Biochemist: Which surface of the target, a ketosteroid isomerase homolog from Bacteroidota, does this 65-residue minibinder cover?

The target: MPNARYLRTTSLFLFFIASLNFLAAQTYQGSSEDIDAILSNIRNFSTSVMNGDTQAIGMAYTADAKIFPNNRDIITGREAIIGYWTLPEGLSTKYHKITPEEINVLGDEAYDYGYYEGTTLRADGSESSWKGKYVIIWRKVKGEWKIYLDIWNAIRE

The starting binder: MSEKEELDRAERLYNIAADILERRKRGEPPSESEDAKSPAGLAIQKMSDEELEKLIRYLQMFYGL

Co-folded model of the target and the binder:
Amino acid sequence: MPNARYLRTTSLFLFFIASLNFLAAQTYQGSSEDIDAILSNIRNFSTSVMNGDTQAIGMAYTADAKIFPNNRDIITGREAIIGYWTLPEGLSTKYHKITPEEINVLGDEAYDYGYYEGTTLRADGSESSWKGKYVIIWRKVKGEWKIYLDIWNAIRE
Amino acid sequence: MSEKEELDRAERLYNIAADILERRKRGEPPSESEDAKSPAGLAIQKMSDEELEKLIRYLQMFYGL
Repeated sequence: MPNARYLRTTSLFLFFIASLNFLAAQTYQGSSEDIDAILSNIRNFSTSVMNGDTQAIGMAYTADAKIFPNNRDIITGREAIIGYWTLPEGLSTKYHKITPEEINVLGDEAYDYGYYEGTTLRADGSESSWKGKYVIIWRKVKGEWKIYLDIWNAIRE
Repeated sequence: MSEKEELDRAERLYNIAADILERRKRGEPPSESEDAKSPAGLAIQKMSDEELEKLIRYLQMFYGL
């Protein structure tokens, strides 16, 4: 017959399992390989934005991706999205950061949502800082996670 | 002007310019809204499509709209 030590050990084990499941449900769901790849691609995207590397930005998207700017028609396709990310003359992105809140991998598709923030710099040294929230649908294409759908809106103070 | 007031103004100008450009693309007449008939709206309505695209992109990218 099991003694009191086994019952206490079993209770600690169940508490640990419940705690682990709770943490997984609040943040990321998917293999660690897929989650790490998506997180890496999110960081690389911000680096490309800050470098003005519109070709790298375009390659972060699927060829048929869509973006959803406020009060404008949907922009479709990698070439048009590169155009969107090509800054007007005299502007540069001083700072850009994406902070995912939830990532869920569902086979070869995933979704994530979170917050973004950044700072745009003018040639005269003036700047504007901004922030907002986003939803992204990802697709795994030839083993790589790429952005398929990307919608955002600003947060005002 | 405060940062909030500047941002609010930029967003209003963005929405006016975007509405005008999208209506032109659809062949629609100008909006009858108060914003469209404001002094800023009337001035923006005089801009070419190319000038509107540049204004919209500038407002969007600088202010994070």

Structural biologist: Its first helix lies against the target's Asn70–Arg72 loop and Arg156. Its third crosses Tyr84 through Pro88 and reaches strands bearing Leu91, Thr120, Arg122 and Ser128. Every residue we discuss numbered above 65 is the target's; the rest are the binder's. Structures and outcomes alike come from computed models of the interface, not measurements.

Biochemist: Take each candidate against the incumbent, the best design so far. Does p.Ala18Glu + p.Phe62Leu damage the interface?

Structural biologist: Yes, predicted binding suffers badly. Ala18 sits against the target's Asn71 and Arg72, while Phe62 spreads across the strands. The candidate has no reliable placement, so crowding at 18 and lost coverage at 62 are only guesses.

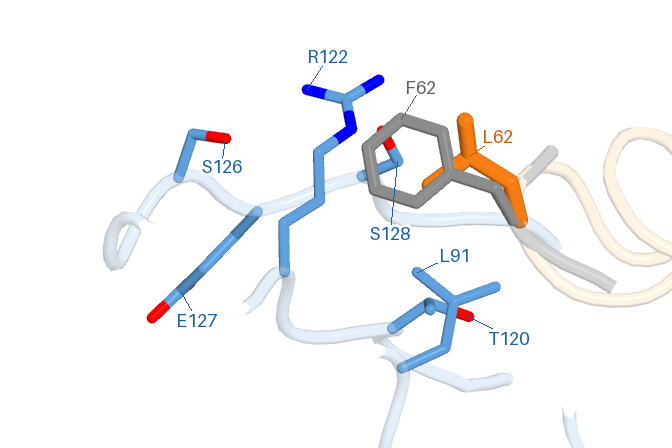
The p.Phe62Leu site near Leu91, Thr120 and Arg122, with the old side chain gray, the new one orange and target residues blue. Only one of the repeated predictions is pictured each time, with dashes for its possible hydrogen bonds; the description keeps to bonds found in a majority of the models.

Biochemist: Assume p.Phe62Leu + p.Leu65Ile. Is binding predicted to drop?

Structural biologist: Yes, it's predicted to drop. Leu62 still meets Leu91, Thr120 and Arg122 but no longer packs against Glu127 or Ser128, suggesting it covers too little. The binder's Tyr58 also loses its hydrogen bond to Arg122. Terminal residue 65 only grazes the target either way.

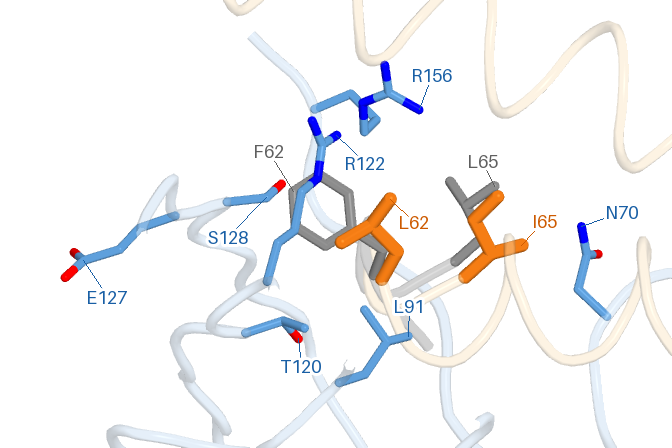
p.Phe62Leu + p.Leu65Ile, with target residues including Leu91, Arg122 and Ser128.

Biochemist: Explain what p.Tyr58Trp + p.Tyr63Phe does to binding.

Structural biologist: It greatly impairs predicted binding. Trp58 rests on Leu91 and Arg122, but without the tyrosine hydroxyl, the hydrogen bond to Arg122 disappears. That seems the likelier cause, since either ring at 63 merely brushes the target.

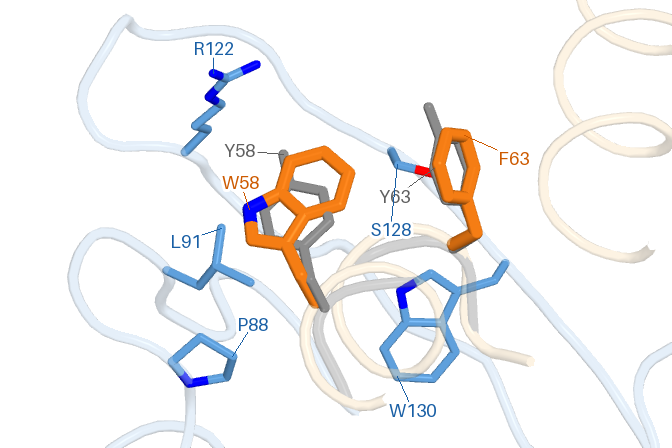
p.Tyr58Trp + p.Tyr63Phe beside the target's Leu91, Arg122 and Trp130.

Biochemist: Does p.Ile56Asp + p.Gln60Met + p.Met61Phe + p.Tyr63Leu weaken or strengthen binding?

Structural biologist: It weakens it sharply in the prediction, leaving no trustworthy arrangement. In the incumbent's third helix, Ile56 leans on Arg72, Gln60 on Tyr84, and Met61 nestles among Tyr84, Trp85, Leu87 and Pro88. No single mutation can be blamed.

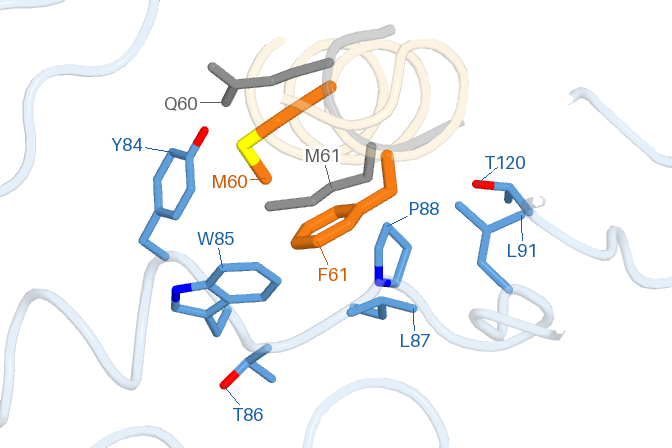
p.Met61Phe + p.Gln60Met near the target's Tyr84, Trp85 and Leu87.

Biochemist: Would p.Arg24Gln + p.Leu42Lys + p.Phe62His + p.Tyr63Phe harm the interface?

Structural biologist: Yes, binding likely suffers heavily. His62 hydrogen-bonds to Arg122 but gives up most of phenylalanine's packing, and Tyr58's bond is lost. The smaller, polar ring may cover the strands poorly. Positions 24, 42 and now 63 make no lasting contact, though lysine at 42 could disturb the binder's fold.

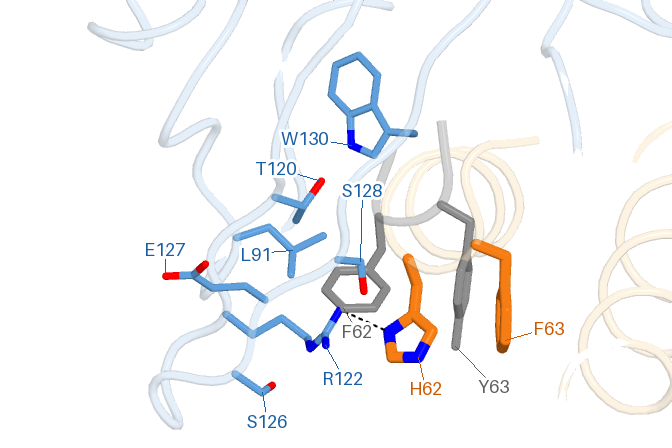
p.Phe62His + p.Tyr63Phe, with the target's Thr120, Arg122 and Ser128.

Biochemist: Suppose p.Glu22Tyr + p.Leu65Tyr. Does predicted binding fall?

Structural biologist: Yes, it's predicted to fall steeply, with no dependable pose. Tyrosine cannot reproduce Glu22's salt bridge to the target's Arg72, a plausible cost. The bulkier terminal residue might also contribute.

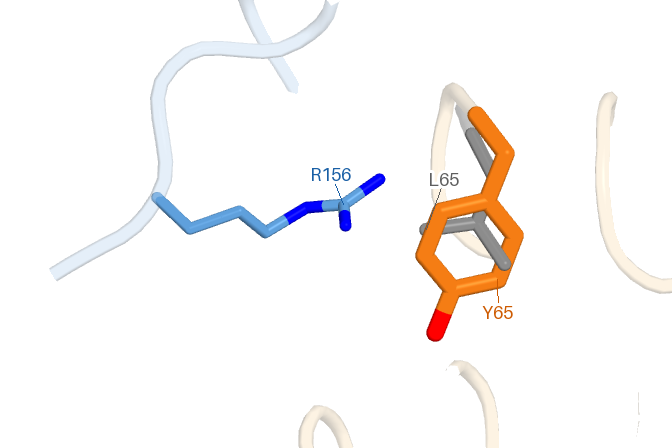
The p.Leu65Tyr site with the target's Arg156.

Biochemist: What does p.Asn15Gly + p.Glu53Gly + p.Arg57Val + p.Tyr58Phe do?

Structural biologist: It severely impairs modelled binding. Each mutation removes a polar link: Asn15 to Asn71, Glu53 to Arg72, Arg57 to Thr86's backbone, and Tyr58 to Arg122. Val57's new packing on Pro88 apparently cannot compensate, and glycines tend to destabilize helices.

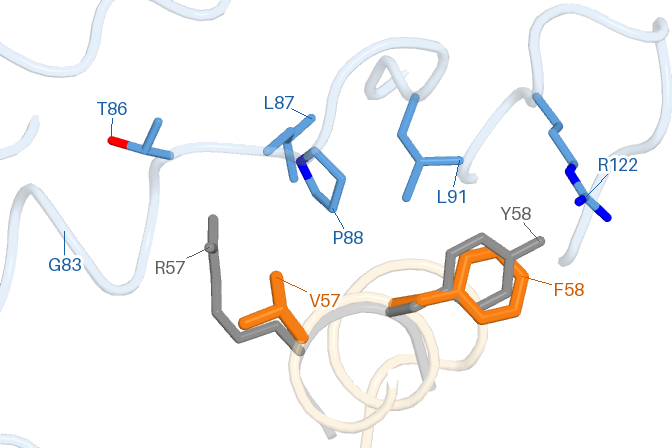
p.Tyr58Phe + p.Arg57Val near the target's Thr86, Pro88 and Arg122.

Biochemist: Is binding weaker or stronger with p.Ala18Val + p.Phe62Ile?

Structural biologist: Weaker, the model says. Ile62 packs only against Arg122 and loses the backbone hydrogen bond to Ser128, while Val18 keeps Arg72 but leaves Asn71. The hydrogen bonds from binder Arg57 and Tyr58 go too. Isoleucine's short, branched shape probably substitutes poorly for a flat ring.

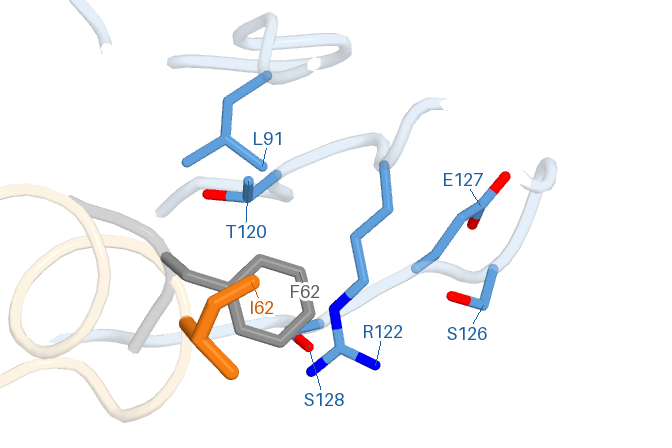
p.Phe62Ile, with the target's Leu91, Arg122 and Ser128.

Biochemist: Can you tell me whether p.Leu21Tyr + p.Met61His damages the interface?

Structural biologist: No, it likely benefits binding, and this becomes the incumbent. His61 keeps methionine's packing against Tyr84, Trp85 and Leu87, releases Pro88, and adds a hydrogen bond to Tyr84's backbone. A ring that both packs and bonds may suit this partly polar niche. Tyr21, like leucine, only skims Arg72 here. Elsewhere, binder Asp8 gains a salt bridge to Arg156, Glu53 loses its own to Arg72, and Lys25 no longer sits near that like-charged arginine.

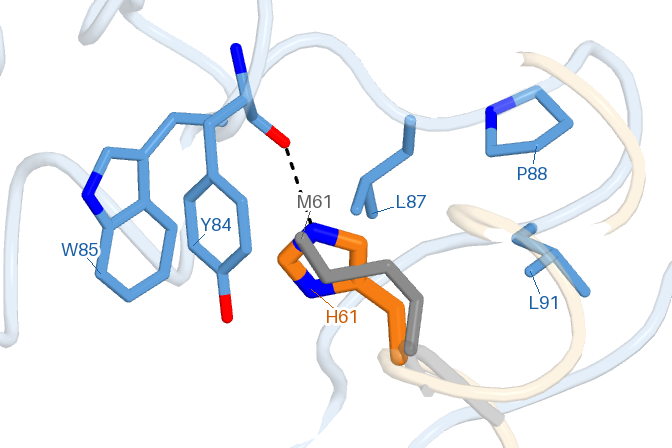
p.Met61His among the target's Tyr84, Trp85 and Leu87.

Biochemist: Assume p.Lys4Ser + p.Glu53Asp + p.Lys54Arg + p.Leu55Phe on that background. Is binding predicted to drop?

Structural biologist: No, it's predicted to rise, and all four carry forward. Arg54 packs against the target's Pro88, which lysine hardly reached. Ser4 stays at the fringe of Arg156, and 53 and 55 make no stable contact. The extra packing may help, but the contacts explain little.

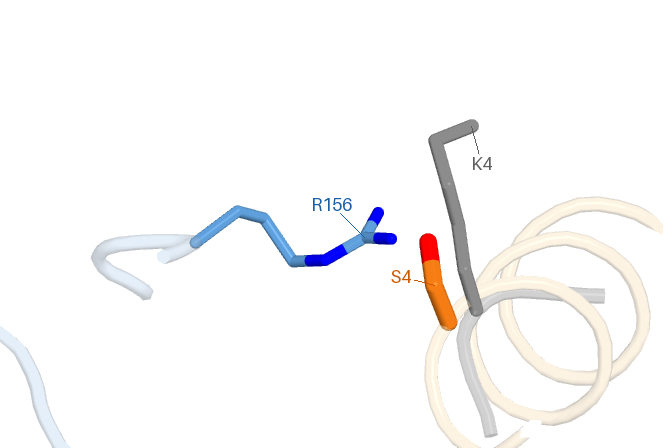
p.Lys4Ser near the target's Arg156.

Biochemist: Explain the effect of p.Ser4Leu + p.Glu6Thr + p.Asp8Arg + p.Tyr21Gly.

Structural biologist: It strongly impairs predicted binding. Arg8 forfeits aspartate's salt bridge, bringing positive charge toward the target's Arg156. Tyr21 packs on Arg72 in the current incumbent, and glycine erases that contact. Both losses plausibly matter more than the peripheral mutations at 4 and 6.

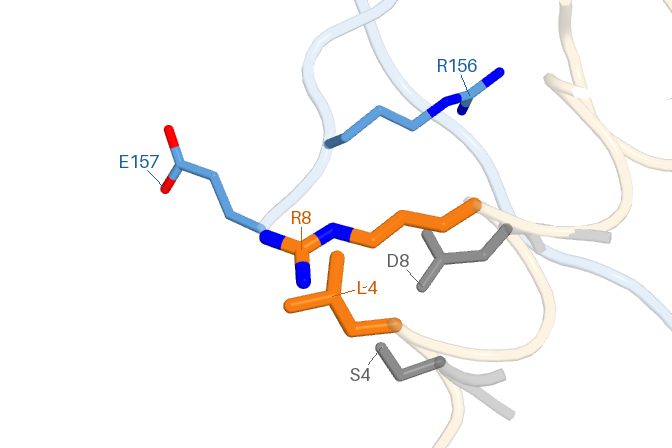
p.Ser4Leu + p.Asp8Arg, with the target's Arg156 and Glu157.

Biochemist: Does p.Asp8Thr + p.Asn15Leu + p.Phe62Asp + p.Gly64Tyr weaken or strengthen binding?

Structural biologist: It weakens computed binding greatly, despite new contacts. Asp62 forms a salt bridge with Arg122, and Tyr64 packs against Trp85, Tyr116, Trp130 and Trp152. But phenylalanine's broad packing vanishes, along with Tyr58's hold on Arg122. Thr8 reduces a salt bridge to a hydrogen bond, and Leu15 bonds to Asn71 only through backbone. Charge pairing at 62 may be a poor trade for aromatic coverage.

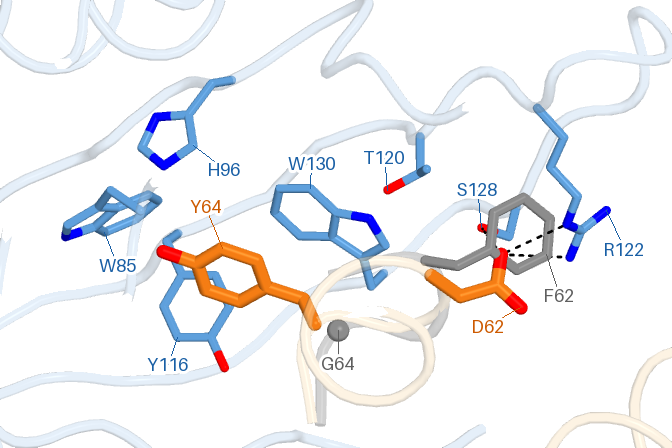
p.Phe62Asp + p.Gly64Tyr, with the target's Trp85, Arg122 and Trp130.

Biochemist: Does p.Leu7Trp + p.Glu22Lys + p.Tyr63Asn + p.Gly64Glu hurt the interface?

Structural biologist: Yes, binding likely suffers severely, and the model finds no convincing placement. Lys22 reverses the charge facing the target's Arg72, Trp7 enlarges a residue resting on Arg156, and Glu64 puts charge near aromatic residues. Any could contribute, as could losing the ring at 63.

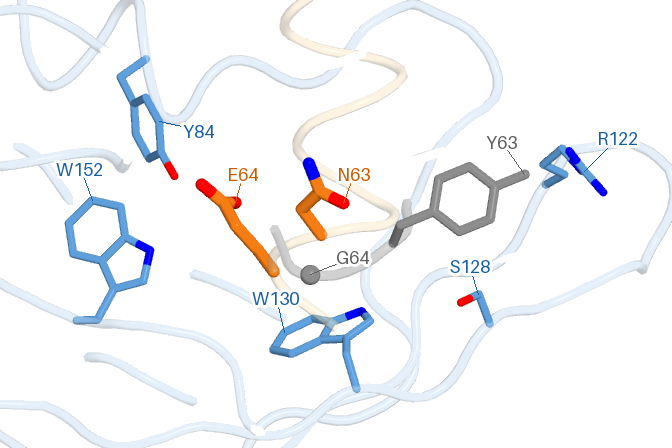
p.Gly64Glu + p.Tyr63Asn laid onto the earlier design's pose, near the target's Ser128, Trp130 and Trp152.

Biochemist: Suppose p.Gln60Val + p.Phe62Tyr. Is a drop predicted?

Structural biologist: No, a rise is predicted, making this the incumbent. Tyr62 preserves all of phenylalanine's contacts and adds a hydrogen bond to Glu127's backbone. Val60 packs on Tyr84 as glutamine did, although His61 stops packing there. The added hydroxyl is an attractive explanation, but valine may share the credit.

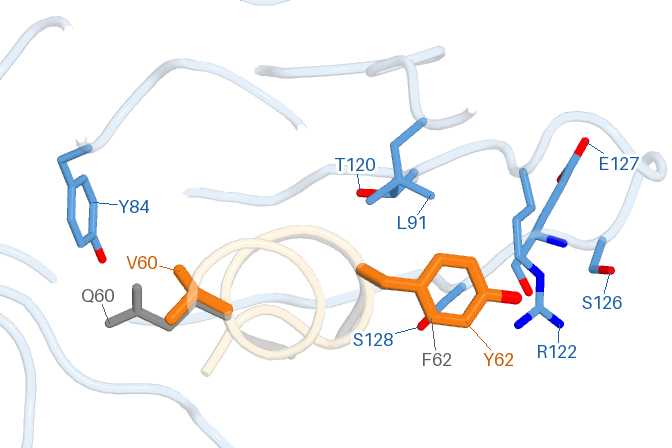
p.Phe62Tyr + p.Gln60Val, with the target's Tyr84, Arg122 and Glu127.

Biochemist: What does p.Glu22Asp + p.Arg57Lys do to binding?

Structural biologist: It leaves predicted binding about unchanged, so the incumbent stays. Asp22 keeps the salt bridge to Arg72 and the hydrogen bond to Asp73's backbone. Lys57 still meets Pro88, leaves Tyr84, and bonds to the backbone of Gly83 instead of Thr86. Preserving both charges probably explains the tolerance.

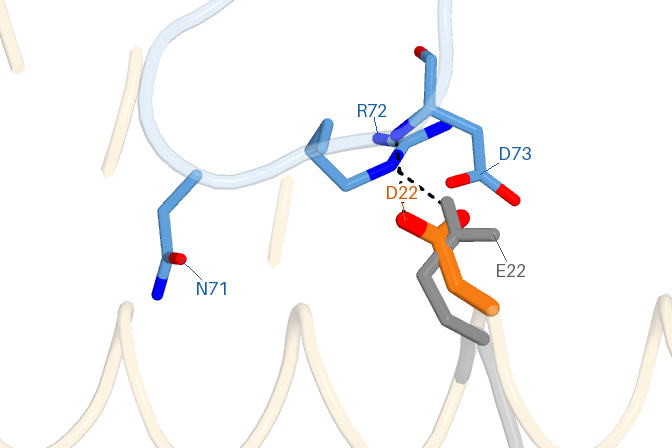
p.Glu22Asp beside the target's Asn71, Arg72 and Asp73.

Biochemist: Will p.Tyr14Phe + p.Glu22Tyr + p.Arg57Gln + p.His61Arg weaken or strengthen binding?

Structural biologist: Weaken it substantially, by prediction. Phe14 loses the hydrogen bond to Asn70's backbone, Tyr22 loses the salt bridge, and binder Ala18 and Tyr21 come off Arg72. Gln57 and Arg61 add hydrogen bonds to the target's backbone, but these apparently cannot offset the first helix's losses.

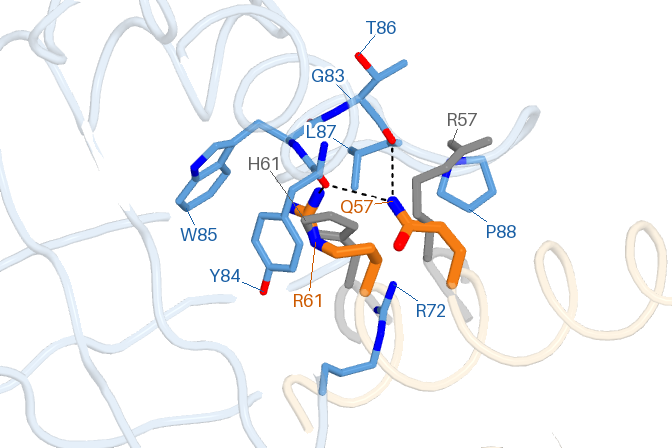
p.His61Arg + p.Arg57Gln along the target's Tyr84, Trp85 and Thr86.

Biochemist: Would p.Tyr14Ile + p.Tyr58Phe damage the interface?

Structural biologist: Yes, binding likely suffers greatly. Ile14 abandons Asn70 for packing on Asn71, while Phe58 keeps Leu91 and gains Pro88 but loses Arg122. Both tyrosine hydrogen bonds disappear, suggesting that hydrophobic contact alone is insufficient at one or both sites.

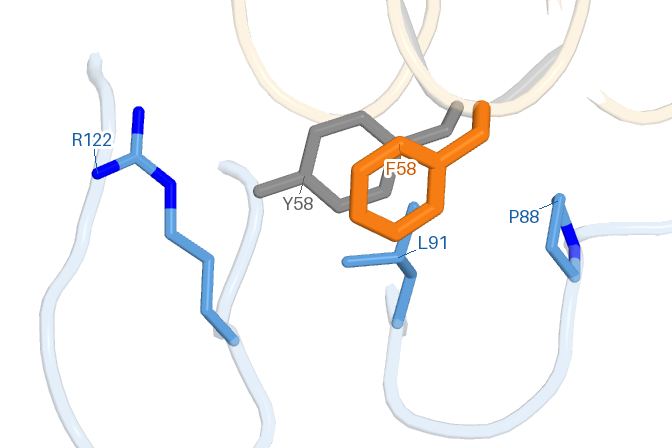
p.Tyr58Phe with the target's Pro88, Leu91 and Arg122.

Biochemist: Which design comes out best overall?

Structural biologist: The one carrying p.Lys4Ser + p.Leu21Tyr + p.Glu53Asp + p.Lys54Arg + p.Leu55Phe + p.Gln60Val + p.Met61His + p.Phe62Tyr. It is predicted to bind far better than the start, with a confidently modelled interface.

Its sequence: MSESEELDRAERLYNIAADIYERRKRGEPPSESEDAKSPAGLAIQKMSDEELDRFIRYLVHYYGL

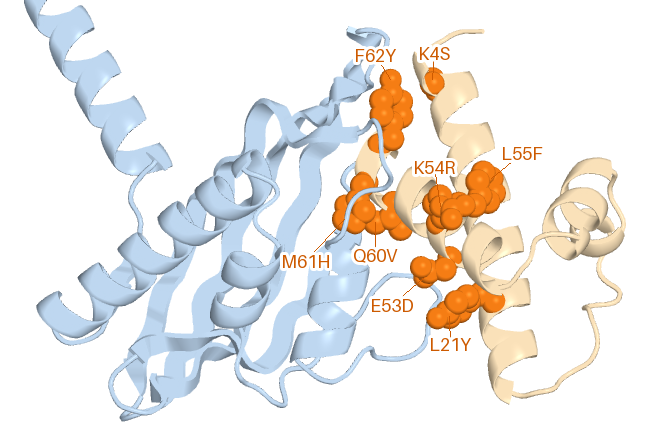
The whole final complex, target pale blue and binder pale orange, with side chains that differ from the start as orange spheres.

Biochemist: So what does this target want from a binder?

Structural biologist: The predictions favor rings that both pack and hydrogen-bond, though no mutation appears alone. On the binder's third helix, that means Tyr62 across the strands, Tyr58 against Leu91 and Arg122, and His61 beside Trp85 and Leu87. Val60 covers Tyr84, Arg54 meets Pro88, and arginine or lysine at 57 reaches the nearby backbone.

On the first helix, they favor Tyr14 and Asn15 bonding to Asn70 and Asn71, Leu7 against Arg156, and small Ala18, Tyr21 and an acid at 22 around Arg72.

They argue against smaller or nonaromatic residues at 62, losing the hydroxyl at 14 or 58, glycine at helical contact positions, and positive charge facing the target's Arg72 or Arg156. New contacts seldom appear to make up for giving away these anchors.